Recognition of ribosome-binding factor A by a helical minibinder

This site on ribosome-binding factor A, from Pseudomonadota, confronts a binder with several kinds of chemistry at once. Arginines project from its helices, while the neighboring strands present hydrophobic side chains and polar backbone groups. A partner must accommodate all three, and compensate for the water it strips from any charged or polar atom it covers.

The target sequence is: MRGVDRTRRVGELIRRELASIIARVLTDRALGFISITAVLMSRDLQRARIFVTCLAAQKEHNAVVSQLNEQAAELRRALGSSLNLRRTPELTFEYDASIARGARLSRIIDELELDTREEEDGA

The starting minibinder, 77 residues long, is: DDVDAWMRVRLSDAEEAAERGDEEGKELLESIHDNFTEAYEYFRRMYRETGDPQNLRYVRDLRRLIRKVERLQRRMQ

A model of the two together, with the target as the first chain:
Amino acid sequence: MRGVDRTRRVGELIRRELASIIARVLTDRALGFISITAVLMSRDLQRARIFVTCLAAQKEHNAVVSQLNEQAAELRRALGSSLNLRRTPELTFEYDASIARGARLSRIIDELELDTREEEDGA
Amino acid sequence: DDVDAWMRVRLSDAEEAAERGDEEGKELLESIHDNFTEAYEYFRRMYRETGDPQNLRYVRDLRRLIRKVERLQRRMQ
């Protein structure tokens, strides 16, 4: 296995565990549901970039990301305890703009379809 | 509605990942399955706590999407 596979596998482990930790630690309902869409690890495994989106939030996306970054040290400590890692990476949270952009376009399409009738196959 | 749009975008991503048929596609499918499952648990809890029927609709839609992703995963063996 190549070194890319190692960083990818560690990133997936962090993504899964961190999702659970965020749900426990960040109980502010104004944040809505926070979904982790990707974790990109540095090659030395010392830093992790955590890409998120939020759903049904009462705050702007930038405010949600700022709050996550304010609590990054606390979230990192919880992650280290849960995973028993030799060194827990530092966490930086970023909003996944690709999801937000796609969601905005879909809303526009939905509004255009109101006069013609809502489609039943999953929209 | 941002939840409906998110579900649509993630399903589209899942379908594209399945079409790729490589290891990156399989990993993305597993990630999306996790995302739908996590959202399902979140909205299920919100329905229990608030009684808002919109949360129940999200739960029903997410269960259907989880099943759809599982079918895509089986096709990628």
């Amino acid at each position: 296995m190549r070194g890319v596979d190692r960083t990818r596998r560690v990133g997936e482990l962090i993504r899964r565990e961190l999702a659970s930790i965020i749900a426990r630690v960040l109980t502010d309902r104004a944040l809505g549901f926070i979904s982790i869409t990707a974790v990109l690890m540095s090659r030395d495994l010392q830093r992790a970039r955590i890409f998120v989106t939020c759903l049904a939030a009462q705050k702007e996306h930038n405010a949600v990301v700022s709050q996550l970054n304010e609590q990054a040290a606390e979230l990192r400590r919880a992650l280290g305890s849960s995973l028993n890692l030799r060194r827990t990476p530092e966490l930086t949270f970023e909003y996944d703009a690709s999801i937000a952009r796609g969601a905005r376009l879909s809303r526009i399409i939905d509004e255009l379809e109101l006069d013609t009738r809502e489609e039943e196959d999953g929209a | 509605d941002d939840v409906d749009a998110w579900m649509r975008v993630r399903l589209s991503d899942a379908e594209e990942a399945a079409e790729r048929g490589d290891e990156e596609g399989k990993e993305l499918l597993e990630s999306i399955h996790d995302n739908f499952t996590e959202a399902y648990e979140y909205f299920r809890r919100m329905y229990r706590e608030t009684g808002d029927p919109q949360n129940l609709r999200y739960v029903r839609d997410l269960r259907r999407l989880i099943r759809k992703v599982e079918r895509l995963q089986r096709r990628m063996q």

All structures here are computed, and every effect on binding is a prediction drawn from them, not a measurement.

At the start, helix 1 of the binder lays W6, V9 and R10 against a patch formed by target L55, I99 and G102. Helix 2 pairs acidic side chains with target arginines, hydrogen-bonds to a strand through N35, and gathers E38, A39 and Y42 around target F33. Each design below makes one replacement in the template, meaning the best design so far, and is compared with it.

1. F43V, in binder helix 2, is strongly disfavored by the calculation. F43 only grazes target A56, yet with valine the binder has no reliable placement. So slight a contact does not explain the loss, although the ring may support the binder's own fold, and β-branched valine is a poorer helix former.

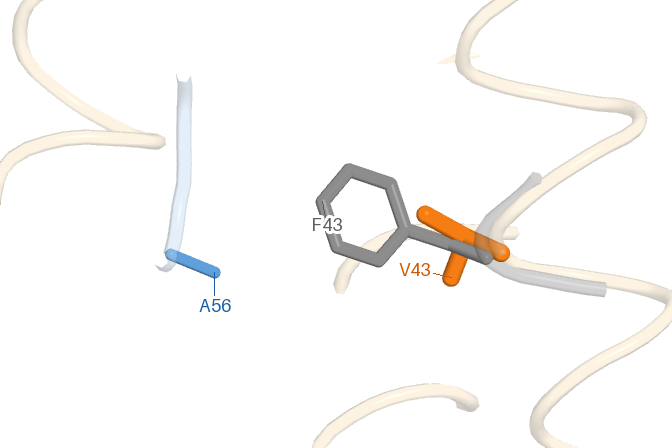
F43V laid onto the template's pose near target A56, with the old side chain in gray, the new one in orange and the target in blue. The close-ups each come from a single predicted structure, whose polar contacts are dashed; the description keeps to bonds found in a majority of the models.

2. Y42T, one position earlier, is expected to give a much weaker binder. The tyrosine lies against target G32 and F33, whereas the threonine design cannot be docked with confidence. Glycine leaves the target backbone accessible to a flat ring, and threonine is probably too short to cover that surface.

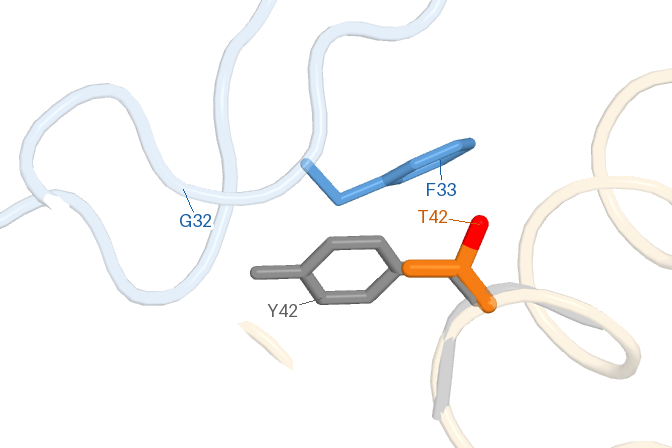
Y42T superimposed on the template's pose, beside target G32 and F33.

3. R8E, in binder helix 1, leaves predicted binding about the same. The arginine has no persistent partner, and the glutamate merely brushes target R101. As the pose shifts, binder S31 gains a hydrogen bond to target R15 and binder R10 leaves target I99. The sign of the charge here seems to matter little, and the replacement is not kept.

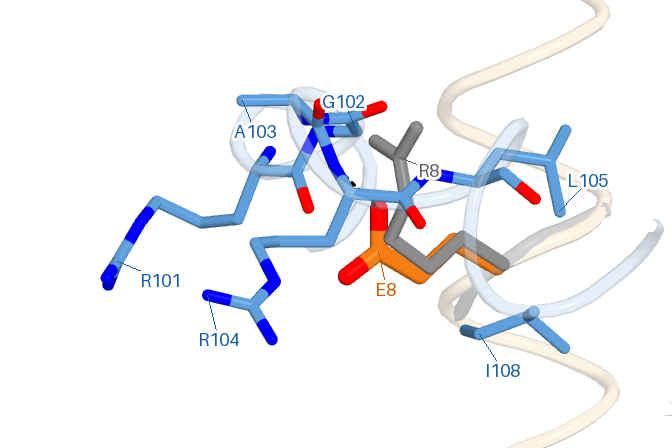
R8E with the template laid onto the new pose, near target R101, R104, L105 and I108.

4. N35D is predicted to diminish binding sharply. In helix 2, N35 hydrogen-bonds to the backbone of target I36; with aspartate, no dependable complex emerges. The two side chains are nearly the same shape, but aspartate lacks the amide donor and brings a charge that is costly to desolvate, a likely handicap against a strand's backbone.

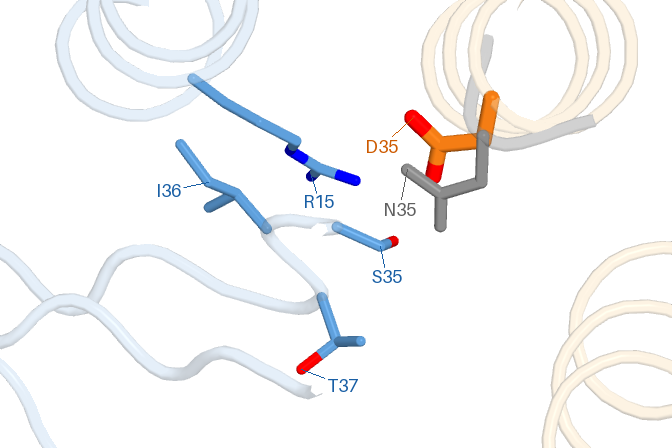
N35D beside target R15, S35, I36 and T37.

5. The calculation is essentially indifferent to E49Y, far along helix 2. A salt bridge to target R29 gives way to tyrosine packing against the same arginine. Binder F43 also settles against target A56, while binder R10 loses target I99. Arginine can partner either a carboxylate or an aromatic face, which may explain the even exchange. The template keeps E49.

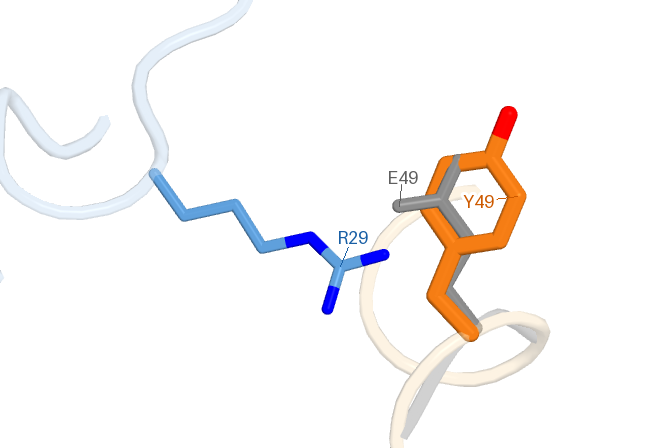
E49Y and target R29, with the template laid onto the new pose.

6. With E38I, the design is expected to be a weaker binder. This helix 2 glutamate rests on target F33, and isoleucine adds target A19 to that contact. However, the binder shifts, losing the hydrogen bond from N35 to target I36 and the packing of R10 and D34 against target I99 and R15, respectively. The added hydrophobic contact apparently fails to repay these losses.

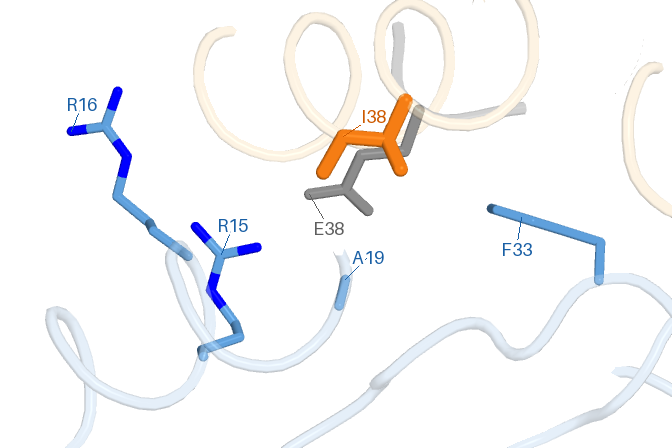
E38I among target R15, R16, A19 and F33.

7. D34W, also in helix 2, is disfavored by the calculation. The aspartate forms salt bridges with target R15 and R16. Tryptophan instead spreads over those arginines and target A19, and binder S31 gains a hydrogen bond to R15. Between neighboring positive charges, a compact anion appears to be worth more than a broad aromatic surface.

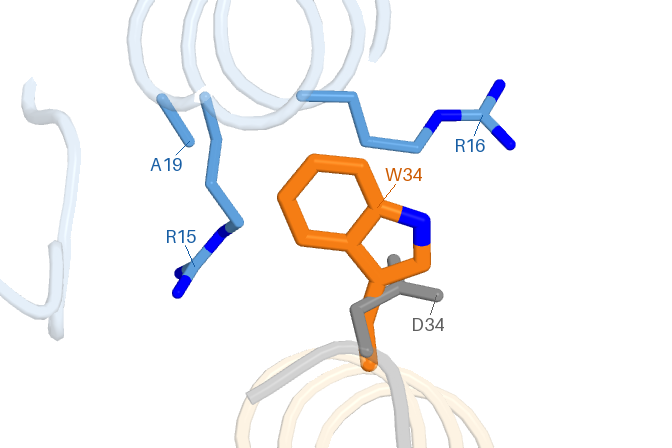
D34W with target R15, R16 and A19.

8. A39L is predicted to diminish binding. The helix 2 alanine touches target F33, and leucine extends to target L55 as well. Binder W6 gains a hydrogen bond to target T53, while binder R10 loses target I99. These contacts do not clearly account for the decline; the larger side chain may crowd the space between helix and strands.

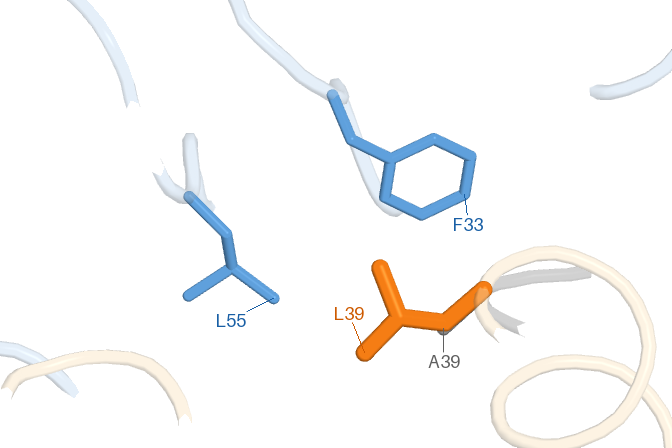
A39L next to target F33 and L55.

9. The calculation heavily disfavors Y42L. Without the tyrosine that covers target G32 and F33, the binder's position becomes uncertain. Leucine is hydrophobic and well suited to a helix, so its failure alongside threonine suggests a need for the flat ring, its hydroxyl, or both.

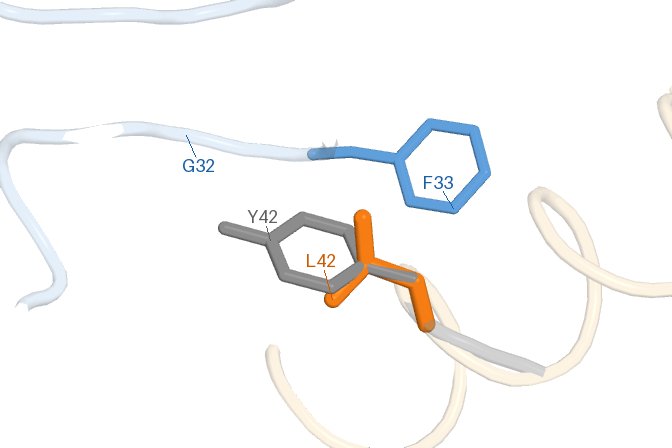
Y42L set onto the template's pose at target G32 and F33.

10. E30A makes no appreciable difference to predicted binding. Helix 2 gives up a salt bridge to target R16, which alanine scarcely reaches, and binder R10 parts from target I99. Meanwhile binder E24 packs and pairs with target R8, and binder S31 hydrogen-bonds to target R15. These neighbors may compensate for the missing acid. The template is unchanged.

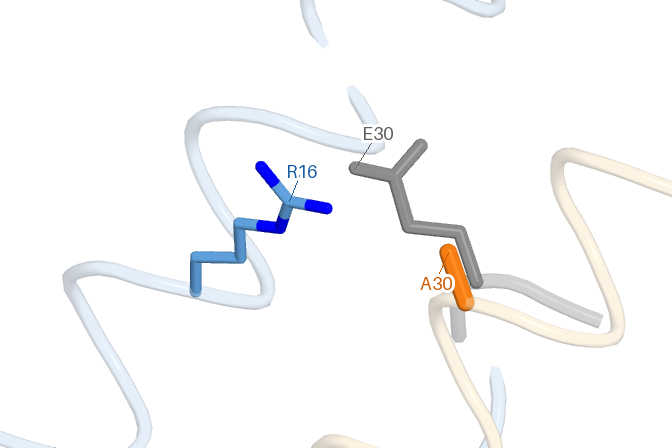
E30A opposite target R16.

11. M46A is likewise neutral in the calculation. The helix 2 methionine makes only glancing contact with target R29, and alanine has no lasting contact at all; the hydrogen bond from binder S31 to target R15 appears again. The long side chain seems to contribute little in this template, but with no gain from its removal, M46 stays.

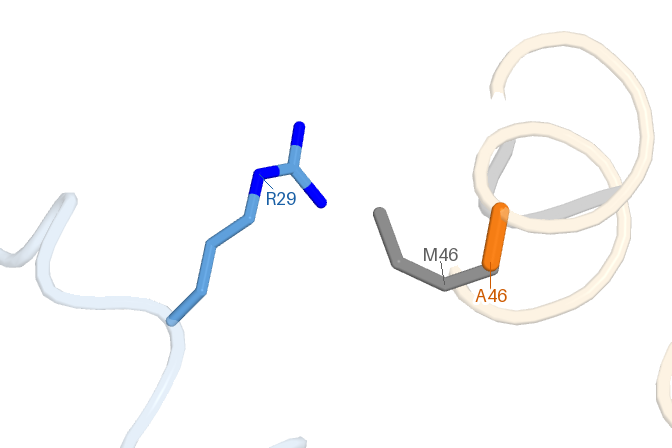
M46A near target R29.

12. R8Y, in binder helix 1, is predicted to boost binding. Neither arginine nor tyrosine holds a steady contact with the target, so no direct interaction explains the gain. Nearby, binder V3 now meets target L55, W6 meets target T53, and R10 moves from target I99 to T37. Tyrosine may subtly reseat the helix in a way that glutamate does not. This design becomes the template.

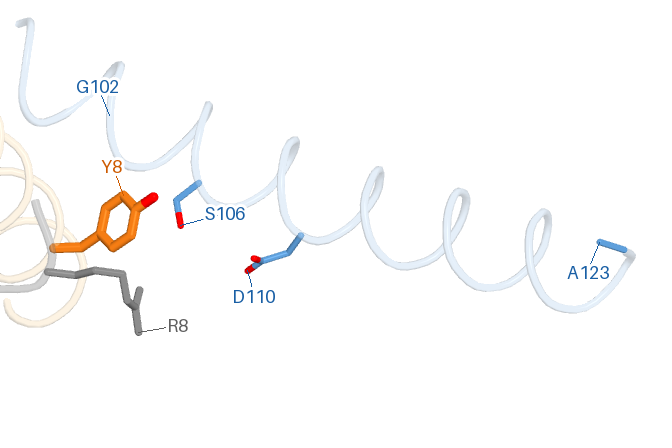
R8Y with target G102, S106, D110 and A123.

13. A39L, now in the template carrying Y8, is expected to yield a far weaker binder. Leucine again adds target L55 to alanine's contact with target F33. At the same time binder V3 and F43 lose L55, and binder W6 loses target I99. The leucine seems to win its contact by displacing its neighbors, consistent with crowding in both templates.

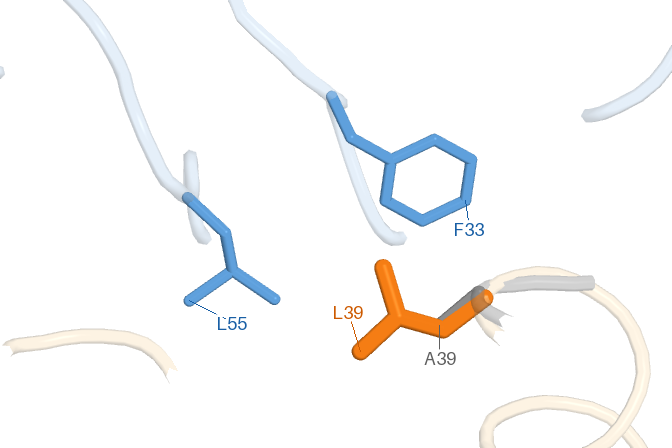
A39L in the Y8 template, with target F33 and L55.

14. The calculation disfavors V9T. In the current template this helix 1 valine sits against target I99, whereas threonine hydrogen-bonds to the backbone of target G102. Binder V3 and R10 also lose target L55 and T37, respectively. Exchanging a methyl for a hydroxyl preserves shape, so the result suggests that nonpolar packing serves better here than the new hydrogen bond.

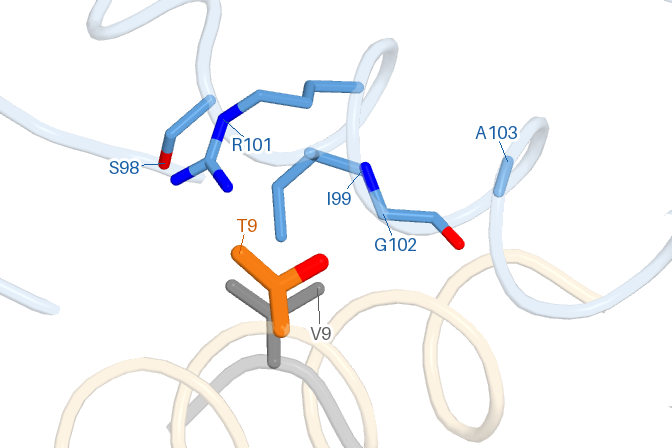
V9T alongside target S98, I99, R101, G102 and A103.

15. Binding is predicted to diminish with E38Y. Like isoleucine, tyrosine retains the contact with target F33, adds target A19 and moves the binder. This time binder V3 and F43 come away from target L55, and binder W6 from target T53. Both replacements remove a negative charge near the target's arginines and add bulk, either of which could disturb the fit.

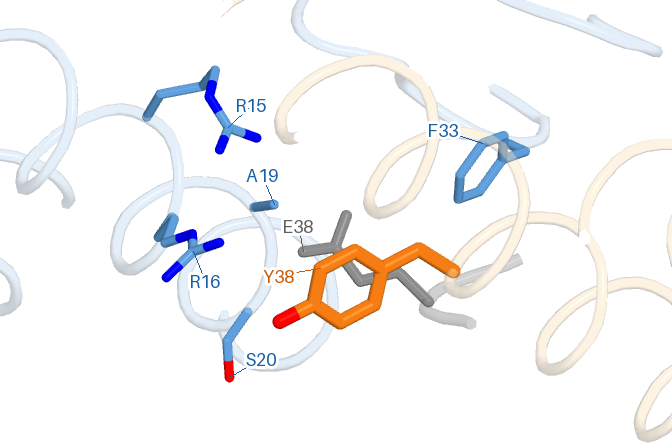
E38Y among target R15, R16, A19, S20 and F33.

16. E27K is disfavored by a wide margin in the calculation. E27 ties the early part of helix 2 to target R8 through a salt bridge, and the lysine design finds no convincing bound arrangement. Turning attraction into repulsion is the likely cause, although a charge reversal cannot separate the cost of losing the acid from that of adding the base.

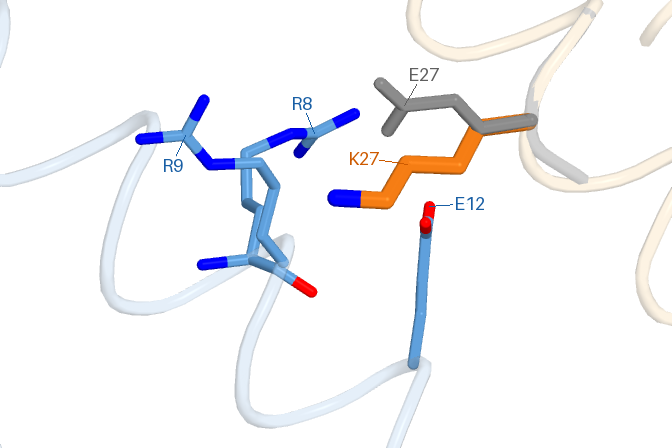
E27K laid onto the template's pose, facing target R8, R9 and E12.

17. A much weaker binder is expected from Y42M. Tyrosine's packing against target G32 and F33 is removed, and no trustworthy model of the complex results. Methionine is long and flexible, yet it fails as threonine and leucine do, strengthening the inference that this surface requires more than a nonpolar side chain.

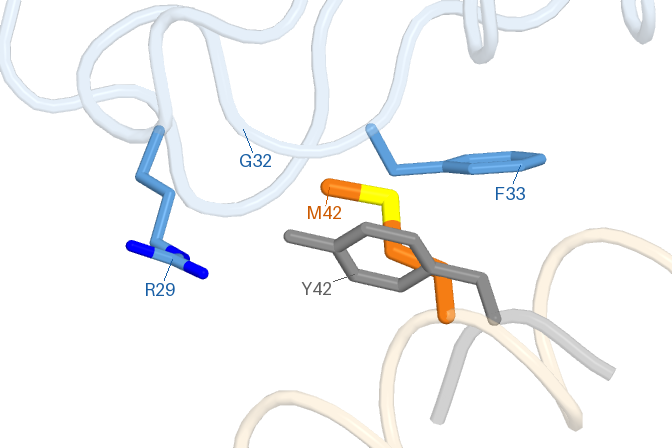
Y42M beside target R29, G32 and F33.

18. A39G is favored by the calculation. Glycine keeps only a trace of alanine's contact with target F33, but the pose shifts so that binder W6 and F43 both close onto that ring. Binder D2 takes over from V3 against target L55, while W6 and R10 release target T53 and T37. Glycine usually destabilizes a helix, but here the room it leaves for aromatic packing appears to outweigh that cost. G39 joins Y8 in the template.

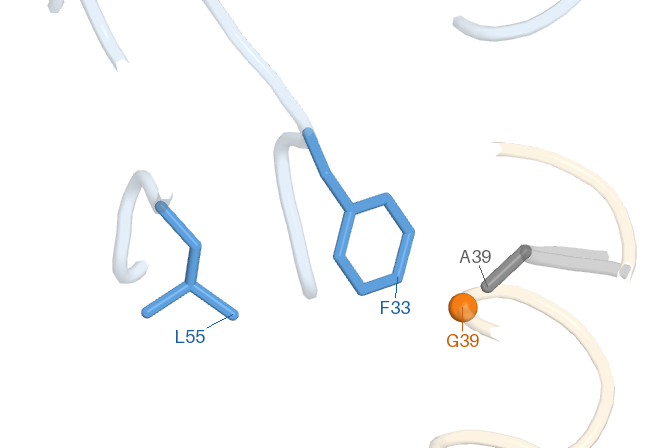
A39G next to target F33 and L55.

19. W6F, in helix 1, is predicted to diminish binding. Tryptophan spans target F33 and L55, whereas phenylalanine reaches only L55. The binder shifts, and its D2 loses both the contact with target L55 and a hydrogen bond to the backbone of target A56. The larger indole is probably needed to bridge the two hydrophobic residues, and W6 is retained.

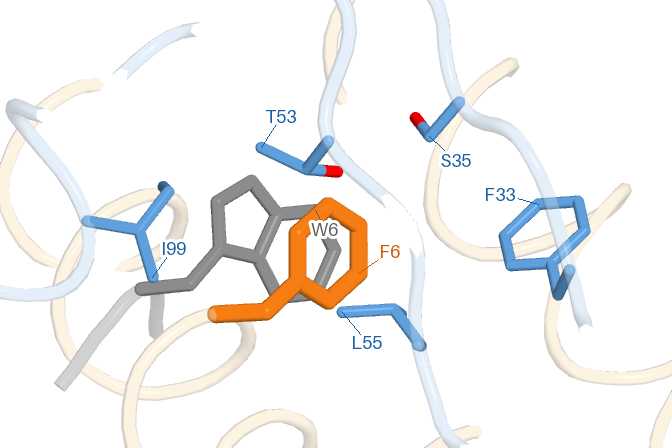
W6F with target F33, S35, T53, L55 and I99.

The best design overall is design 18, which carries R8Y and A39G. It is expected to be a far stronger binder than the starting sequence, and its interface is modeled with confidence.

Its sequence is: DDVDAWMYVRLSDAEEAAERGDEEGKELLESIHDNFTEGYEYFRRMYRETGDPQNLRYVRDLRRLIRKVERLQRRMQ

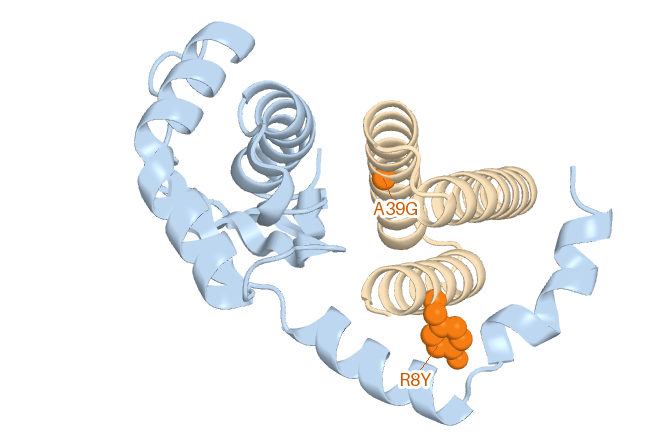
The final complex, with the target in pale blue, the binder in pale orange and the replacements R8Y and A39G as orange spheres.

The predictions favor a binder that surrounds target F33 with aromatic side chains. Binder W6 bridges F33 and target L55, F43 lies against F33 and target A56, and Y42 covers F33 and target G32 while hydrogen-bonding to the G32 backbone. Among them, binder position 39 does best as glycine, apparently because it leaves room. On helix 1, valine is preferred to threonine at position 9, and tyrosine is favored at position 8. That tyrosine touches target S106 in the final model, although its advantage first appears without this contact.

Around the aromatic center, the calculation favors specific polar partners: an amide at binder position 35 for the backbone of target I36, an acid at 27 for target R8, an acid at 34 for target R15 and R16, and glutamate at 38 beside target A19 and F33. Binder positions 30, 46 and 49 each tolerate the one replacement tried. The changes to avoid, by these predictions, are shrinking or removing the central rings, enlarging position 39, putting an acid at 35 or a base at 27, and trading the acids at 34 or 38 for hydrophobic bulk.